# Sequence edits in a minibinder against bacterial ribonuclease HII

The target is bacterial ribonuclease HII.

Target sequence: MSIEDDLLKQGIWPVCGLDEAGRGPLAGPVVAAAVVLPPGDSLRSIVKDSKKLSPKKRQDIFERIKRHPGVEIGVGAVGPDIIDKLNILDATFLAMKRAVDALQIDVEYALVDGNMVPRLDCKSIAVVKGDSTEPSISAASIVAKVIRDGYMLAMDRLYPGYDFASHKGYPTPTHFRAIRTLGACPLHRKTFKGVCL

Starting binder sequence: MSDDMLQVLMILAYFIFILGGKKSKKAHRELERVLMKRARRLIKKLYKKLMRKGVSEEEFDRKMAEMMEILKVYADIVDAQHAAQ

Structure prediction before any mutation:
């Protein structure tokens, strides 16, 4: 029994799920997605079963989400410069607000993955591990991850030598070795530990 | 990349990534219209902001070309994924 189901029974609709990808990386944006799933649709079961996804399964489910005519998607991103000016928590909240604002409809409620909520123009509630319990948050998690991973694959071609295609900007031994050899590039979050020598 | 350029890029990348596959023409065309209208509004806002800051037309065109190169990489990734299926 999800919080979404309880809200629907109370006549509260539309409801979006919110999640982000890319809080931990040394490079690239934080990306958030807001997703509204139609009530009673089989897509809600499909995304709920997606906890441990291979990249191929994630892409397959993403394709189903994006092609469904009843699904609403909003995407927001915040880049390294703003992450460095603010901090990663506030940058994530800004990305989430941008994702909700990008929706083509006004939502009545936002279910936000985690233990804190951004300032939004709609009602919101934090849902700890909500990507495991709430279908709309699980869908948002998938969308944010796919979009961000695509961005980092593109950046691997524009900034060769860091292996962004593999680690997507995360702090791996390969990534730190590349930073020591080449220095930081414009995608790097200069305030993150280990980025500036 | 400026924050404003990143927002435009995300809309256009979503458009390429989401709409790049074949689908029902009705649902696809309506979503396409909405996203293109939004992208044009954001590009107009970006242009006005940069012109106010003294950025030349030539420099704006270079920034837009850089964005298009990134979008081309996105399109190549999508094409490669479809070919692997």
């Amino acid at each position: 029994m999800s919080i979404e189901d309880d809200l629907l029974k109370q006549g509260i609709w539309p409801v979006c799920g919110l999640d982000e990808a890319g809080r931990g990386p040394l490079a690239g944006p934080v990306v958030a997605a807001a997703v509204v799933l139609p009530p009673g649709d089989s897509l809600r079961s499909i995304v709920k079963d997606s906890k441990k996804l291979s990249p191929k399964k994630r892409q397959d489910i993403f394709e189903r989400i994006k092609r469904h005519p009843g699904v609403e998607i909003g995407v927001g991103a915040v880049g390294p410069d703003i992450i460095d000016k603010l901090n990663i928590l506030d940058a994530t909240f800004l990305a989430m607000k941008r994702a909700v604002d990008a929706l083509q409809i006004d939502v009545e409620y936002a279910l936000v993955d985690g233990n804190m909520v951004p300032r939004l123009d709609c009602k919101s509630i934090a849902v700890v591990k909500g990507d495991s319990t709430e279908p709309s948050i699980s869908a948002a998690s998938i969308v944010a991850k796919v979009i961000r991973d695509g961005y980092m694959l593109a950046m691997d071609r524009l900034y060769p030598g860091y292996d962004f295609a593999s680690h997507k900007g995360y702090p791996t031994p390969t990534h730190f070795r590349a930073i020591r050899t080449l220095g930081a590039c414009p995608l790097h979050r200069k305030t993150f530990k280990g980025v500036c020598l | 990349m400026s924050d404003d350029m990143l927002q435009v890029l995300m809309i256009l990348a979503y458009f390429i990534f989401i709409l790049g596959g074949k689908k029902s023409k009705k649902a696809h065309r309506e979503l396409e219209r909405v996203l293109m209208k939004r992208a044009r509004r954001l590009i107009k806002k970006l242009y006005k902001k940069l012109m106010r800051k003294g950025v030349s037309e030539e420099e704006f065109d270079r920034k837009m070309a850089e964005m298009m190169e990134i979008l081309k990489v996105y399109a190549d990734i999508v094409d490669a994924q479809h070919a692997a299926q």

All structures and effects on binding described here are computed predictions, plausible but not measured.

## Step 1: p.Leu6Ile

Leu6, in the binder's first helix, rests against target Ala77, Val78 and Tyr151. Replacing it with isoleucine greatly reduces predicted binding, and the variant cannot be placed reliably on the target. Since the two residues are isomers, shape probably matters: isoleucine branches closer to the backbone and may fit this patch poorly.

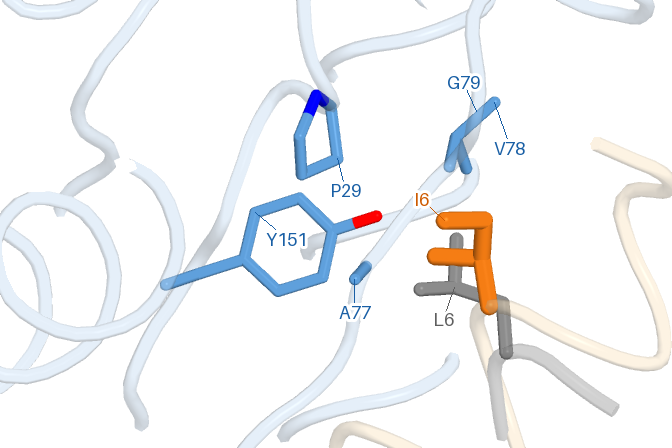
The p.Leu6Ile site near target Ala77, Val78 and Tyr151, with the old side chain gray, the new one orange and target residues blue. Dashes in these pictures mark polar contacts in a single prediction; the text follows the consensus of the predictions, so the two can differ.

## Step 2: p.Val73Glu

Glutamate replaces Val73, a third-helix residue that contacts target Ala154 and Arg157. Predicted binding is sharply reduced, with no dependable binding geometry. Although glutamate could pair with the arginine, placing a charge against the nonpolar alanine likely costs more than such pairing returns.

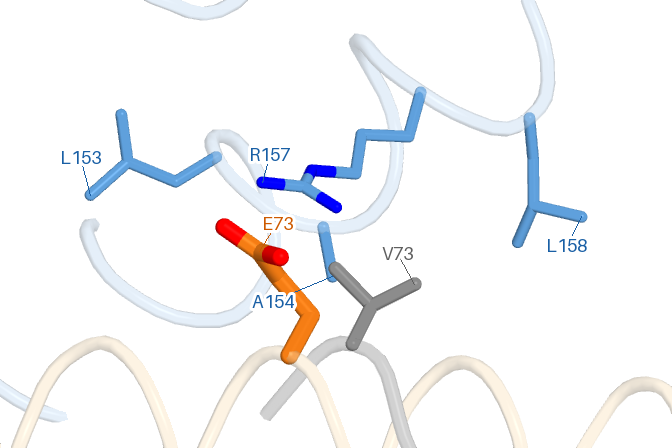
The p.Val73Glu site beside target Ala154 and Arg157.

## Step 3: p.Gln7Tyr

Gln7 of the first helix, which lies against target Arg98, becomes tyrosine. Relative to the parent sequence, predicted binding is much reduced. The binder's position becomes uncertain, perhaps because a rigid ring cannot fit where the slender amide does.

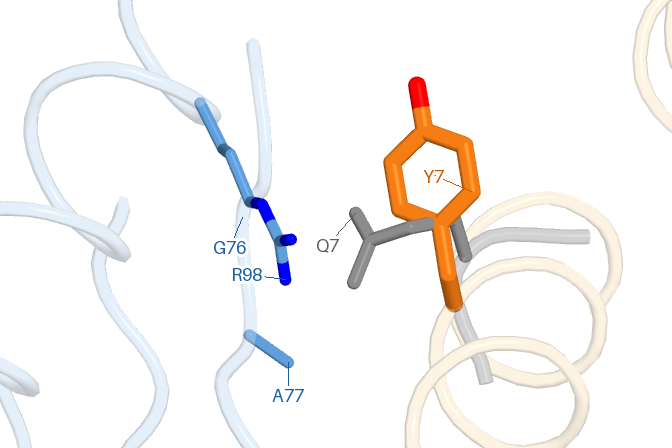
The p.Gln7Tyr site with target Gly76, Ala77 and Arg98.

## Step 4: p.Gln7Trp

The same glutamine beside target Arg98 is changed to tryptophan. A large reduction in predicted binding follows, and no credible complex emerges. Both aromatic substitutions suggest that this position has little room for bulk, or needs glutamine's hydrogen-bonding groups.

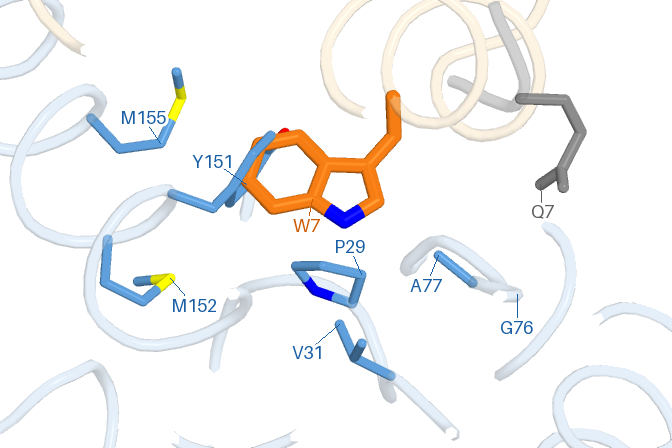
The p.Gln7Trp variant overlaid on the parent's pose, near target Gly76, Ala77 and Tyr151.

## Step 5: p.Tyr74Gln

In the third helix, Tyr74 covers target Gly150 and Tyr151 and hydrogen-bonds to the backbone of target Ile147 and Tyr151. With glutamine there, predicted binding is strongly reduced and the docking is unresolved. Glutamine can form hydrogen bonds, but presumably lacks the reach and flat surface that suit a ring to the helix face exposed by glycine.

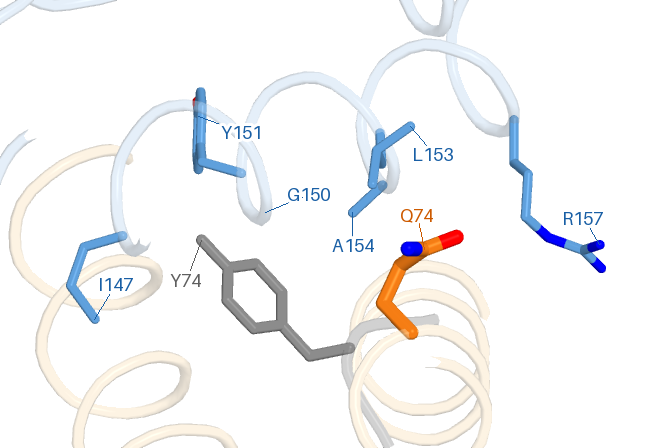
The p.Tyr74Gln site facing target Ile147, Gly150 and Tyr151.

## Step 6: p.Val34Thr

Val34, in the second helix, contacts target Gln104 and is exchanged for the similarly shaped threonine. Predicted binding is essentially unchanged, and the edit is not retained. Thr34 only grazes Gln104, suggesting that this contact contributes little.

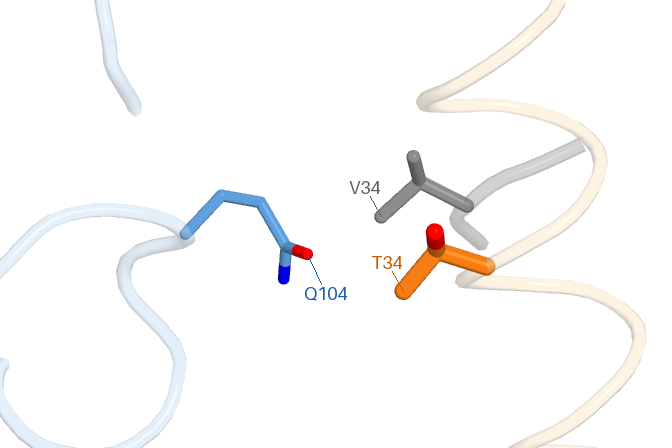
The p.Val34Thr site next to target Gln104.

## Step 7: p.Leu9Met

Methionine replaces first-helix Leu9, which leans on target Tyr151. This edit reduces predicted binding. Met9 still meets Tyr151 and binder Arg38 gains a hydrogen bond to target Gln104, but binder Ile18 loses contact with target Lys66. The more flexible methionine may brace the helix less well than leucine.

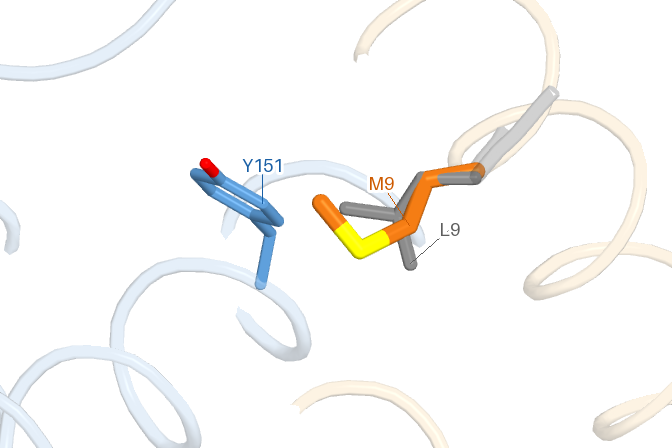
The p.Leu9Met site against target Tyr151.

## Step 8: p.Gln85Val

The binder's C-terminal Gln85, which has no persistent target contact, becomes valine. Predicted binding is about unchanged, so the parent sequence stays. Valine also finds no lasting partner, consistent with a position outside the interface.

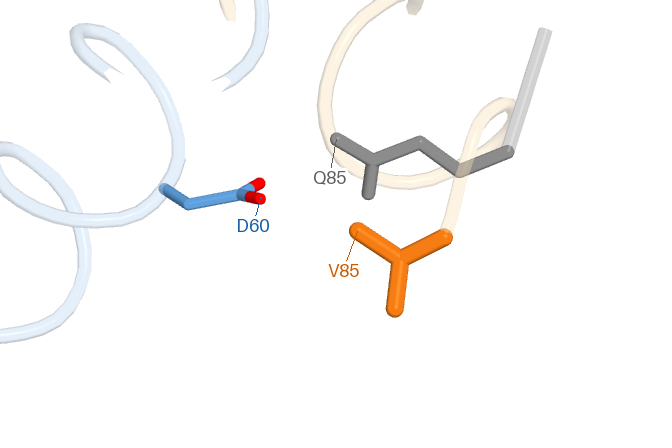
The p.Gln85Val site with target Asp60.

## Step 9: p.Leu9Gly

Glycine at binder position 9 removes the leucine side chain that meets target Tyr151. Predicted binding is severely reduced, and no reliable placement remains. Lost hydrophobic contact and a less stable helix may both contribute. Together with the methionine result, this points to a preference for leucine's size and shape.

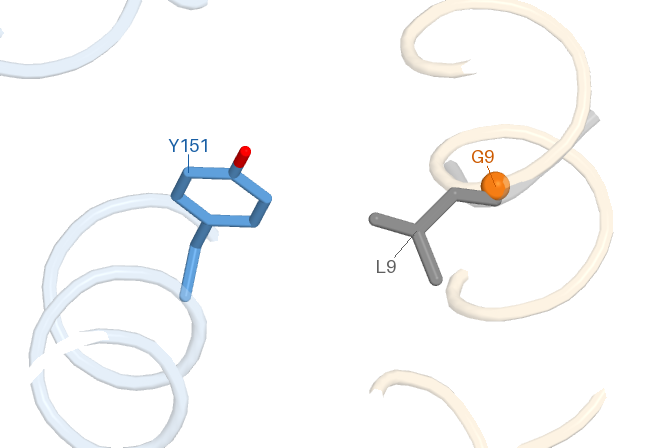
The p.Leu9Gly site beside target Tyr151.

## Step 10: p.Met10Gln

Met10, a first-helix residue touching target Ala77 and Tyr151, is changed to glutamine. The result is greatly reduced predicted binding, without a well-defined complex. The side chains are similar in length, so the likely problem is burying a polar amide in a hydrophobic patch.

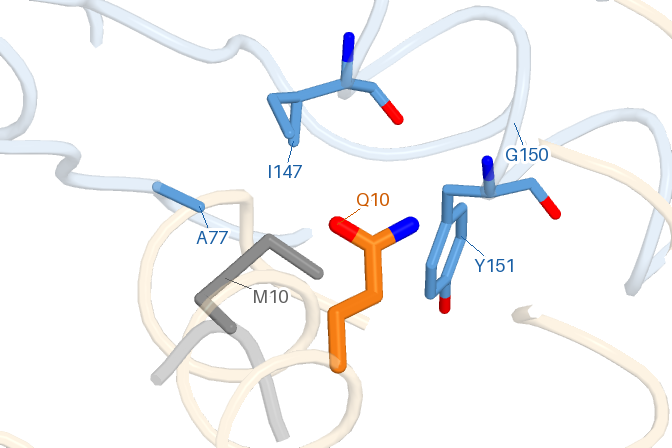
The p.Met10Gln variant overlaid on the parent's pose, near target Ala77, Ile147 and Tyr151.

## Step 11: p.Asp3Phe

Near the start of the first helix, Asp3 forms a salt bridge with target Arg98 and touches target Ile82. Substituting phenylalanine reduces predicted binding by a wide margin and leaves the binder's orientation uncertain. Any hydrophobic contact the ring offers apparently fails to replace the charge pairing.

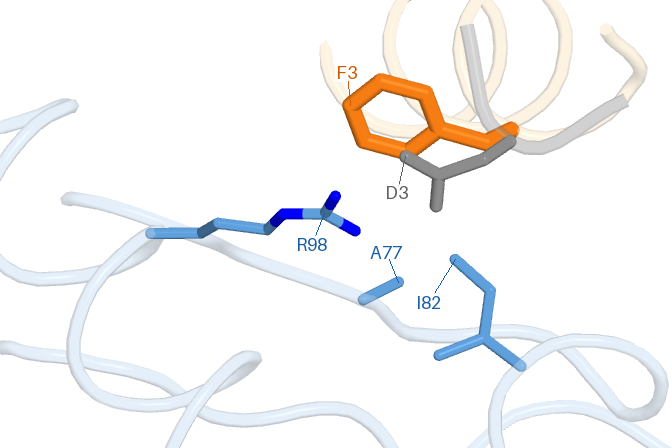
The p.Asp3Phe variant overlaid on the parent's pose, near target Ile82 and Arg98.

## Step 12: p.Val73Asp

Binder Val73, adjoining target Ala154 and Arg157, becomes aspartate. Predicted binding is heavily reduced, with no trustworthy arrangement of the chains. As with glutamate, an acid seems unsuited to this largely nonpolar contact, and aspartate is also a poor helix former.

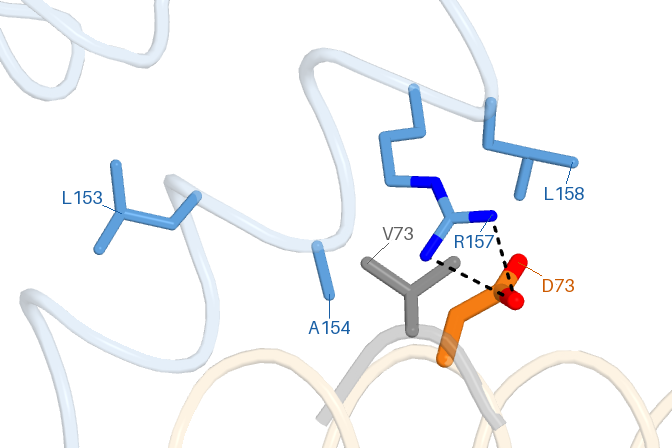
The p.Val73Asp site with target Ala154 and Arg157.

## Step 13: p.Asp76Ala

Alanine replaces third-helix Asp76, the salt-bridge partner of target Arg157. This leaves predicted binding effectively unchanged, and the edit is not carried forward. Ala76 makes no stable target contact, so the bridge appears dispensable, perhaps because water competes for both charges.

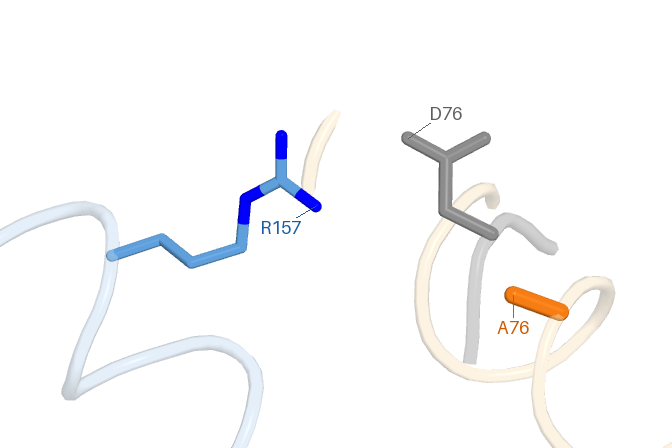
The p.Asp76Ala site opposite target Arg157.

## Step 14: p.Val73Leu

Leucine puts a larger hydrophobic group where binder Val73 meets target Ala154 and Arg157. Predicted binding is reduced, though less than with either acid. The complex is again poorly defined. The three variants suggest that this site prefers a side chain both nonpolar and compact.

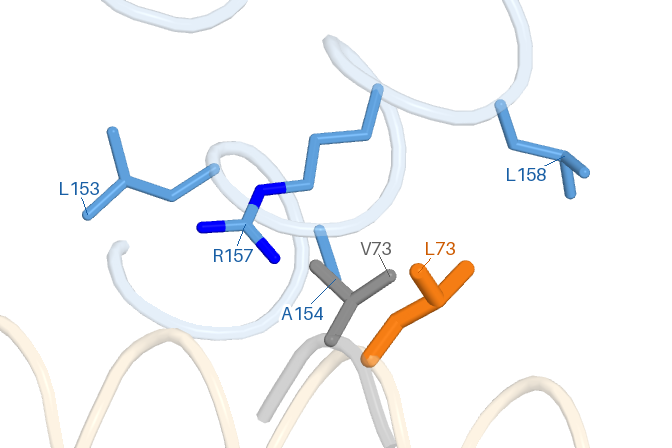
The p.Val73Leu site among target Leu153, Ala154, Arg157 and Leu158.

## Step 15: p.Lys22Ile

Lys22, in the loop after the binder's first helix, only brushes target Arg67 and is replaced by isoleucine. Predicted binding is greatly improved, and this variant becomes the parent sequence.

Ile22 has no persistent target contact at this stage. Elsewhere, binder Gln7 gains a contact with target Gly76 and a hydrogen bond to the backbone of target Val75, while the backbone of binder Gly20 bonds to target Lys66. Removing a positive charge near Lys66 and Arg67 may let the binder settle closer, although the residue's own contacts do not explain the gain.

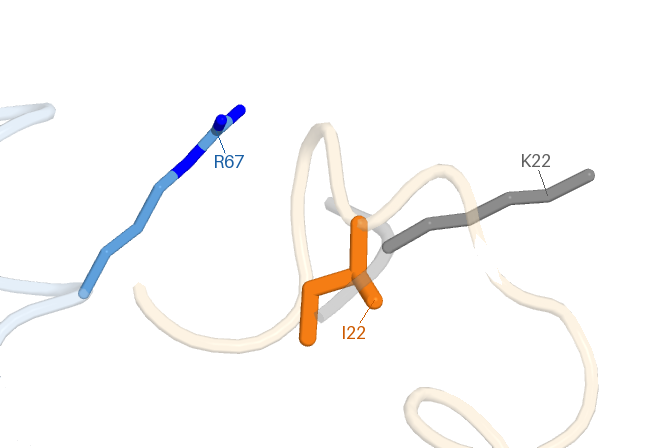
The p.Lys22Ile site near target Arg67.

## Step 16: p.Phe17Gln

First-helix Phe17 contacts target Phe62, Val146 and Ile147, and its backbone hydrogen-bonds to target Lys66. Changing it to glutamine improves predicted binding over the Ile22 parent sequence, and the edit is kept.

Gln17 retains the Phe62 and Lys66 interactions but loses the other two. The backbones of binder Ile18 and Gly20 gain hydrogen bonds to target Arg67, and binder Met10 reaches target Val31. Meanwhile, binder Tyr74 loses its bond to the target Tyr151 backbone, and binder Asp76 loses its salt bridge. The slimmer side chain may allow a shift that favors hydrogen bonding at the end of the first helix.

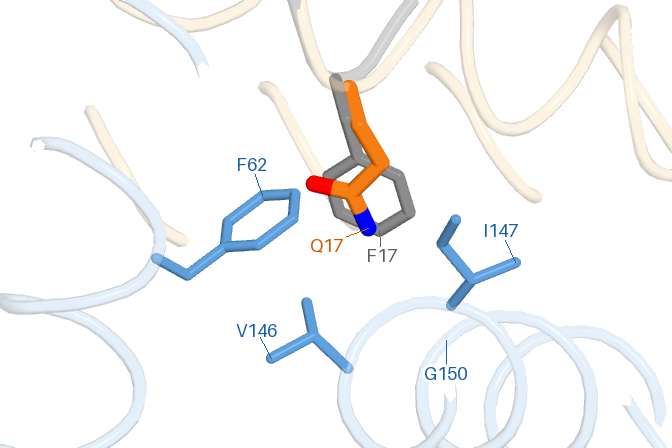
The p.Phe17Gln site with target Phe62, Val146 and Ile147.

## The design with p.Lys22Ile + p.Phe17Gln

The best design overall carries p.Lys22Ile + p.Phe17Gln. Its predicted binding is greatly improved over the start, and its interface is modelled with confidence.

Final binder sequence: MSDDMLQVLMILAYFIQILGGIKSKKAHRELERVLMKRARRLIKKLYKKLMRKGVSEEEFDRKMAEMMEILKVYADIVDAQHAAQ

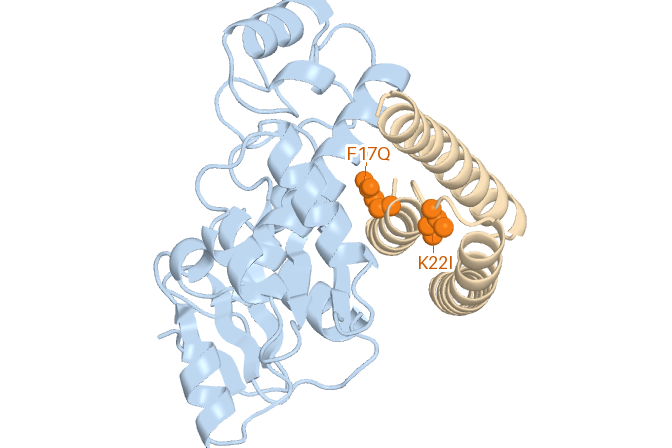
The whole final complex, with the target pale blue, the binder pale orange and the side chains from p.Lys22Ile + p.Phe17Gln as orange spheres.

## What this target wants from a binder

The predictions favor a hydrophobic core around target Tyr151, supplied by binder Leu6, Leu9, Met10 and Tyr74, the last also bonding to the backbone of target Ile147. Beside this core, they favor an acid at binder position 3 to pair with target Arg98, and glutamine at position 7 to bond with the backbone of target Val75 and Ala77. Compact, nonpolar Val73 suits target Ala154 and Arg157. Binder Tyr14, Ile70 and Ile77 extend the modelled interface, although no edit tests them.

Near target Lys66 and Arg67, the favored design uses backbone hydrogen bonds from binder residues 17, 18 and 20. It has glutamine rather than phenylalanine at 17, and isoleucine rather than lysine at 22, where the side chain touches Arg67 in the final complex.

The predictions argue against aromatic residues at binder positions 3 and 7, altering the leucines at 6 and 9, glutamine at 10 or 74, and acids or extra bulk at 73. Positions 34, 76 and 85 each tolerate the one substitution tried and appear to contribute little.